# Tuning a nanobody against succinyl-CoA:3-ketoacid-coenzyme A transferase

The target is mitochondrial succinyl-CoA:3-ketoacid-coenzyme A transferase from leotiomyceta.

Target sequence, possibly a single domain: MADKTKIRYTYRGYEAWQASEPQLKKLIQDDTGVEFWIETRSIPPMGIPPPVTKDCVEKLKELDGVEVNEIEEDD

Starting nanobody, numbered sequentially rather than by an antibody scheme: QVQLVESGGGLVQTGDSLRLSCAASGRTSSISSIGWFRQAPGKERELVAAINFILDRTYYADFAKGRFTISRDNAKNMLYLRMSSLKPEDTAVYYCAAELGYIYPSGEPRDFYWGQGTQVTVSS

Computed backbone of the complex, before any changes:
Amino acid sequence: MADKTKIRYTYRGYEAWQASEPQLKKLIQDDTGVEFWIETRSIPPMGIPPPVTKDCVEKLKELDGVEVNEIEEDD
Amino acid sequence: QVQLVESGGGLVQTGDSLRLSCAASGRTSSISSIGWFRQAPGKERELVAAINFILDRTYYADFAKGRFTISRDNAKNMLYLRMSSLKPEDTAVYYCAAELGYIYPSGEPRDFYWGQGTQVTVSS
Repeated sequence: MADKTKIRYTYRGYEAWQASEPQLKKLIQDDTGVEFWIETRSIPPMGIPPPVTKDCVEKLKELDGVEVNEIEEDD
Repeated sequence: QVQLVESGGGLVQTGDSLRLSCAASGRTSSISSIGWFRQAPGKERELVAAINFILDRTYYADFAKGRFTISRDNAKNMLYLRMSSLKPEDTAVYYCAAELGYIYPSGEPRDFYWGQGTQVTVSS
């Protein structure tokens, strides 16, 4: 069983958004089995996908210009 | 919706400064981010600078850092781009662009609101 965590992501800028978005979405889609999730309409966007595994968090943080924050539920 | 009208372009010399303006009208209270893009002939449109109101951050392209400053006047719904130390490479049509702050499924196409553009030409 994989532990999963709620996250929020964004990009360091417009160029990072254009460059890293395809792989970011693929990683989250592969990890969650979910194709679409909530994203803001902004430059760059902020996304709130379904919970992801810790392995997915690590892979996302390796993408150039991607910022990932884990969201604590409750407390 | 939102309408954007740019002004302030023109012909200038290398080393000059120039200030571009963008007047926003319509549903401006819904703007989540606003910025400047540019497009030179035969090149892709590229970001110059943007203000993101969701994240409360300002972004600059690498070529703009240290030379260009984005700012706005909230009371007048105006966005500005002050460009200094201009180079022939900065010759382009400059566009004001905005997105409205909605939460959407990640697969939905994005479509910016664009102004008509203002030409900046920097000669040697």

Every structure and effect on binding described here is predicted by computation, not measured.

## 1. Y102D/Y104K/S106T

The CDR3 mutant Y102D/Y104K/S106T is predicted to be helpful relative to the starting design. Binder positions 102, 104 and 106 keep their main-chain hydrogen bonds to the backbone of target R41, E39 and W37, respectively. T106 also rests against target K25 and bonds to it through its own backbone.

Threonine's branched side chain may suit this extended stretch, though no substitution can be credited alone. The mutant becomes the running best.

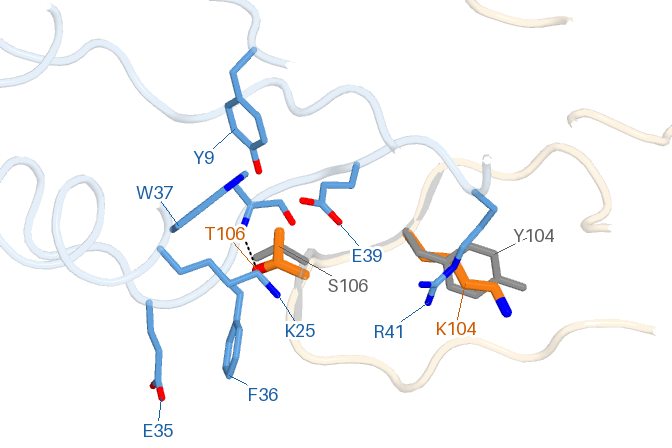
S106T and Y104K near target K25, W37, E39 and R41, with old side chains gray, new ones orange and target residues blue. Only one of the repeated predictions is pictured each time, with dashes for its possible hydrogen bonds; the discussion ignores those that don't recur across predictions.

## 2. S32T/S33D

The calculation strongly disfavors S32T/S33D. In the running best, these CDR1 serines hydrogen-bond to the backbone of target R41 and I43, and S33 fits against target S42 and I43. The mutant cannot be placed reliably, so crowding or a poorly accommodated charge is only a possible cause.

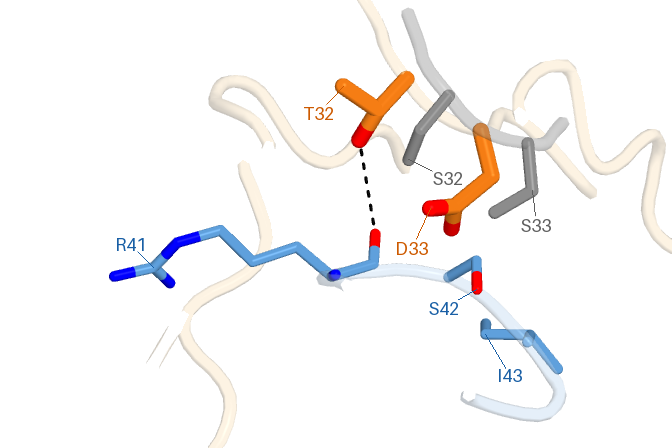
S33D and S32T beside target R41, S42 and I43.

## 3. N52F/P105Y

N52F/P105Y is computed to be very unfavorable. Binder N52, in CDR2, hydrogen-bonds to the backbone of target I43 and P44, whereas P105 in CDR3 only grazes the target. Phenylalanine cannot supply those bonds, which may be why no dependable binding mode emerges, although the added tyrosine could contribute.

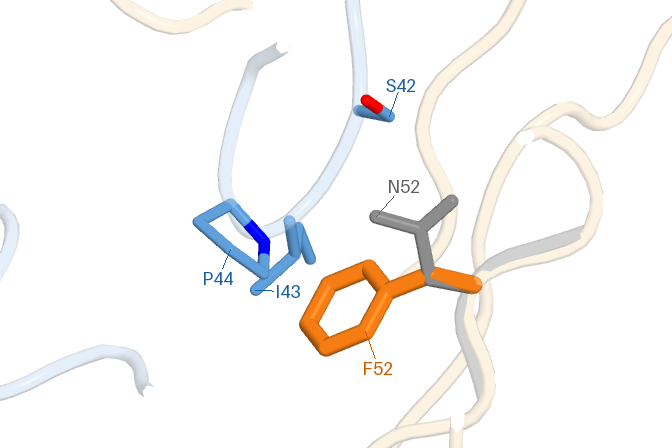
N52F laid onto the earlier design's pose, with target S42, I43 and P44.

## 4. Y59R/G101S/R110Y

Y59R/G101S/R110Y is predicted to be very harmful. It removes the CDR2 ring that lies against target R12, G13 and P44, along with binder R110's salt bridge to target E39. Binder G101 makes little contact but may give CDR3 useful flexibility. The mutant's placement is uncertain, and these effects cannot be separated.

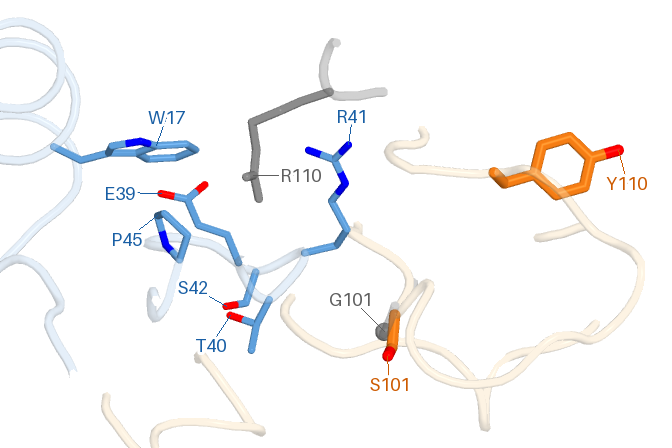
R110Y and G101S superimposed on the earlier pose, near target W17, E39 and R41.

## 5. N52Q/Y59N/K104E

N52Q/Y59N/K104E is heavily disfavored by the calculation, which finds no convincing complex. The binder's hydrogen-bonding side chain at 52 grows longer, the ring at 59 disappears, and position 104, which pairs with target E39, turns acidic. Misplaced bonds, lost packing and charge repulsion are all plausible causes.

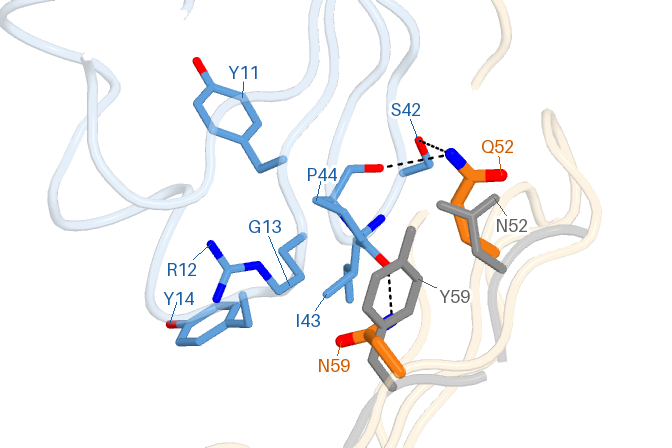
Y59N and N52Q with target R12, G13, I43 and P44.

## 6. Y59L/E99W/P105Y

The computed effect of Y59L/E99W/P105Y is strongly unfavorable. Binder E99, in CDR3, sits against target R41 and S42, where tryptophan may be too large. The binder also gives up the Y59 ring and the backbone restraint of P105. Without a trustworthy model of the mutant, the cause stays open.

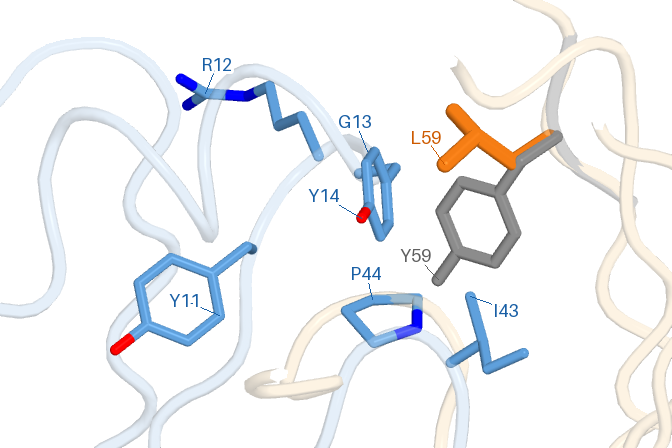
Y59L overlaid on the earlier pose, beside target R12, G13 and P44.

## 7. R110D

R110D, in CDR3, is favored by the calculation. The arginine forms a salt bridge with target E39 and bonds to the backbone of target S42, but it also brings positive charge close to target R41. Aspartate keeps only the contact with target W17. Meanwhile, new salt bridges join binder K104 to target E39 and binder E108 to target R41.

Removing the repulsion probably lets neighboring charges pair more comfortably, so even a residue rich in contacts can be worth replacing. R110D joins the running best.

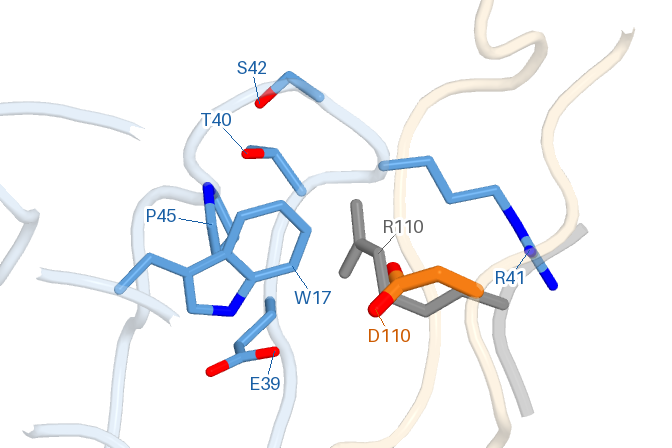
R110D among target W17, E39, R41 and S42.

## 8. T106K

T106K is predicted to be very harmful. The lysine gains salt bridges with target E21 and E39 and keeps the main-chain pairing with target W37. However, threonine's side-chain bond to the W37 backbone is lost, as is the bond to target K25.

A short, well-placed hydroxyl seems to be worth more here than salt bridges from a flexible side chain. T106 stays.

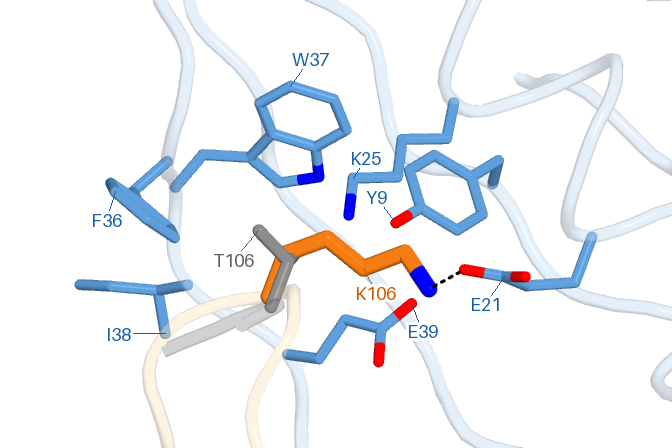
T106K with target E21, K25, W37 and E39.

## 9. I54V/G101S/E108P

The calculation strongly disfavors I54V/G101S/E108P. In CDR2, position 54 shifts its contact from target T40 to S42, while binder S101 finds no lasting partner. Proline removes position 108's salt bridge with target R41. Binder K104 also loses its bridge to target E39 and ends up near the like-charged R41. This disrupted charge pairing may explain much of the decline.

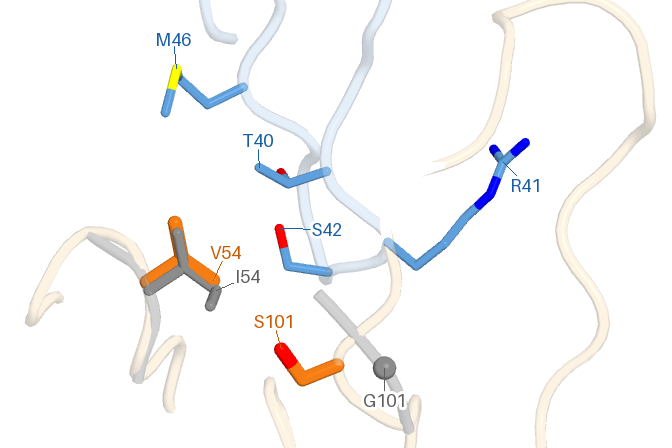
I54V and G101S near target T40, R41 and S42.

## 10. S32A/L100G

S32A/L100G is computed to be unfavorable. Alanine lacks the hydroxyl that links binder position 32 to the backbone of target R41. Binder position 100 only brushes R41 before and after. The missing bond is a likely cost, though glycine may also loosen CDR3.

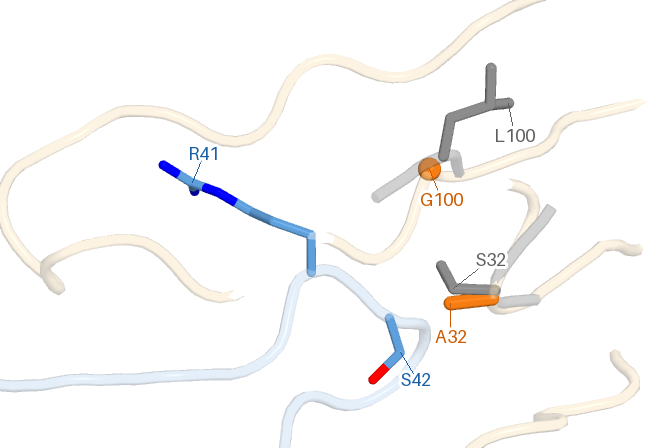
S32A and L100G beside target R41 and S42.

## 11. S32A/D102N/G107V

S32A/D102N/G107V is predicted to be harmful. Binder N102 retains the main-chain bond with target R41, and V107 makes fuller contact with target F36 than glycine does. Position 32 again loses its hydrogen bond, which may outweigh the added packing, although the other substitutions could carry costs of their own.

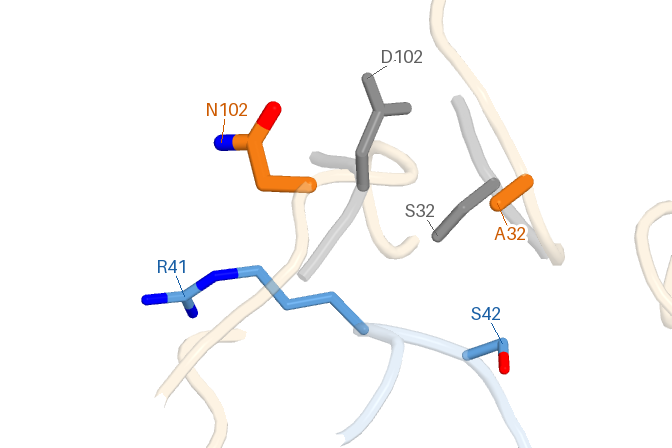
D102N and S32A with target R41 and S42.

## 12. G101Y/G107L/P109H

G101Y/G107L/P109H is sharply disfavored by the calculation. Binder L107 settles against target F36, while positions 101 and 109 lose their faint contact with target R41. These changes do not explain so large a drop. Replacing glycines and a proline may disturb the shape of CDR3.

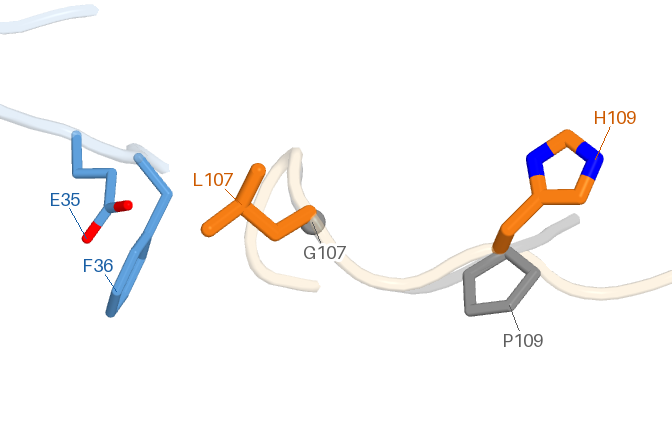
G107L and P109H with target E35 and F36.

## 13. S32T/S33P/T106E

S32T/S33P/T106E is computed to be highly unfavorable, and its position on the target is unresolved. Proline removes the binder hydroxyl that bonds to target I43. Glutamate removes the one that bonds to target W37 and would put negative charge near target E39. Either could matter, as could the extra methyl at binder position 32.

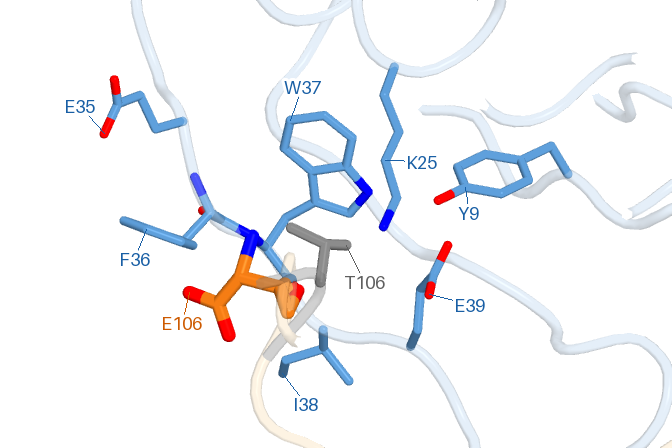
T106E near target K25, W37 and E39.

## 14. E99L/I103V

E99L/I103V is predicted to be helpful. Binder position 99 gives up a hydrogen bond to the backbone of target S42, but leucine still contacts target R41 and S42 and now reaches I43. Binder A50 and N52 also close in on I43. At binder position 103, valine nestles against target I38 and E39, where the running best's isoleucine makes only glancing contact.

Better nonpolar packing plausibly repays the lost bond, though the share of each substitution is unknown. Both enter the running best.

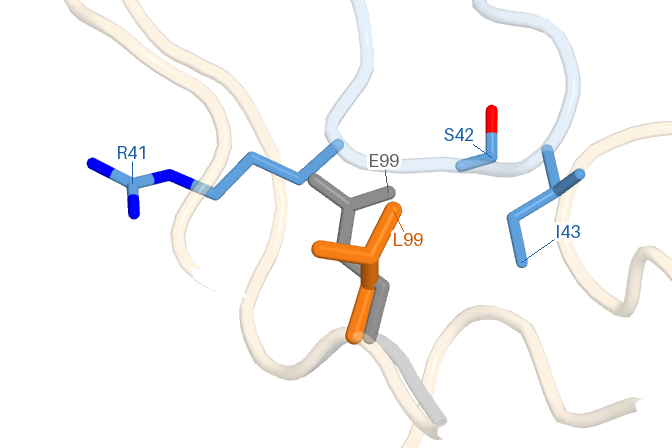
E99L against target R41, S42 and I43.

## 15. S33Q/A50G

The calculation strongly disfavors S33Q/A50G and yields no reliable arrangement of the complex. Binder S33 and A50 both touch target I43, and the serine also bonds to its backbone. Glutamine may be too long for this spot, while glycine takes away the methyl that makes alanine's contact.

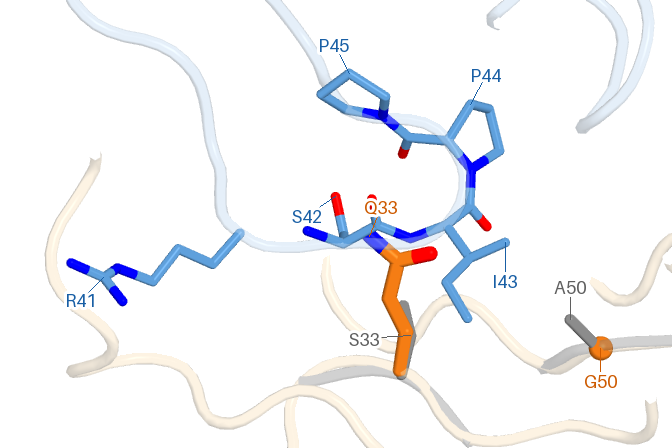
S33Q and A50G laid onto the earlier pose, near target S42, I43 and P44.

## 16. S32Y

S32Y is predicted to be very harmful. The bond to the backbone of target R41 disappears, and the ring merely skims target R41 and S42. Tyrosine has a hydroxyl too, but apparently holds it too far out to stand in for serine.

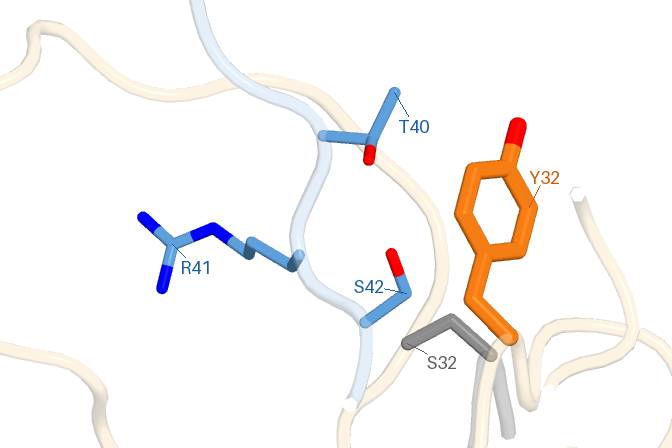
S32Y beside target T40, R41 and S42.

## 17. L55F/D102S

L55F/D102S is computed to be unfavorable. In CDR2, F55 keeps leucine's contacts with target T10 and M46 and adds target P45. Binder S102 preserves the main-chain bond with target R41. The contacts offer no clear explanation, though losing negative charge near R41 is one possibility.

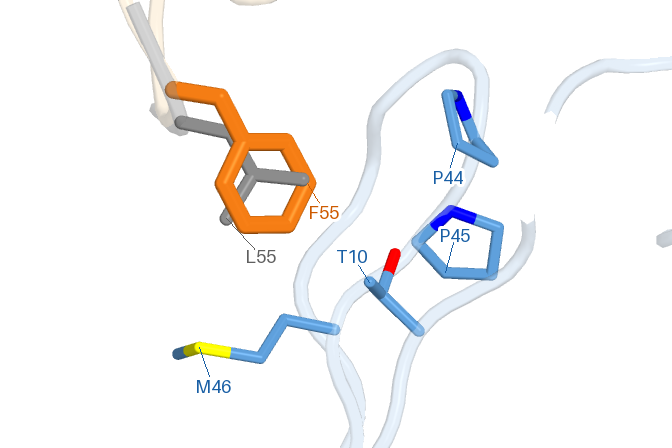
L55F with target T10, P45 and M46.

## 18. D102W/E108L

D102W/E108L is strongly disfavored by the calculation. It replaces acidic binder residues near target R41 with hydrophobic ones, ruling out the E108 salt bridge. No credible bound structure results, so lost charge pairing and excess bulk remain conjectures.

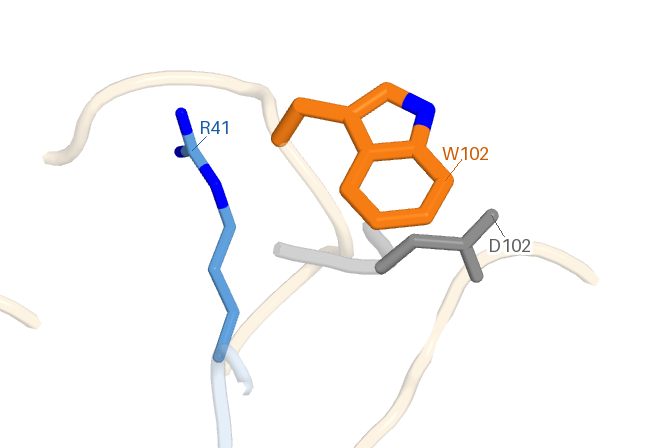
D102W superimposed on the earlier pose, next to target R41.

## The resulting design

The overall best is mutant 14, which carries E99L/Y102D/I103V/Y104K/S106T/R110D. The calculation strongly favors it over the starting nanobody, and its interface is predicted with confidence.

Final sequence: QVQLVESGGGLVQTGDSLRLSCAASGRTSSISSIGWFRQAPGKERELVAAINFILDRTYYADFAKGRFTISRDNAKNMLYLRMSSLKPEDTAVYYCAALLGDVKPTGEPDDFYWGQGTQVTVSS

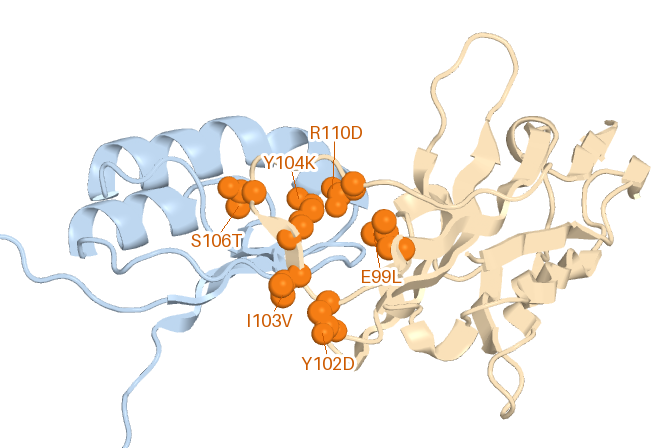
The whole final complex, with the target pale blue, the binder pale orange and side chains that differ from the start as orange spheres.

## What this target wants from a binder

The predictions favor a CDR3 whose backbone at 102, 104 and 106 pairs with target R41, E39 and W37. Threonine suits binder position 106, apparently through its hydroxyl. Nearby charges do best when complementary: binder K104 with target E39, binder E108 with target R41, and aspartate rather than arginine at 110.

Along the target's R41–P44 loop, the predictions favor short polar side chains that bond to backbone, namely binder S32, S33 and N52. Nonpolar binder residues complete the fit, with A50, L99 and F112 around target I43 and V103 on target I38. The best design also retains its Y59 ring, L55 against target T10 and M46, R57 paired with target E67, and framework F37 and L47 on target Y14. Only binder positions 32, 106 and 110 are changed singly, so the other preferences are less certain.

The predictions argue against replacing the small hydrogen-bonding residues, putting positive charge close to target R41, or trading the glycines and prolines of CDR3 for bulky side chains. Extra packing or a new salt bridge is not enough to make a mutant favorable, particularly when a bond to the target's backbone is lost.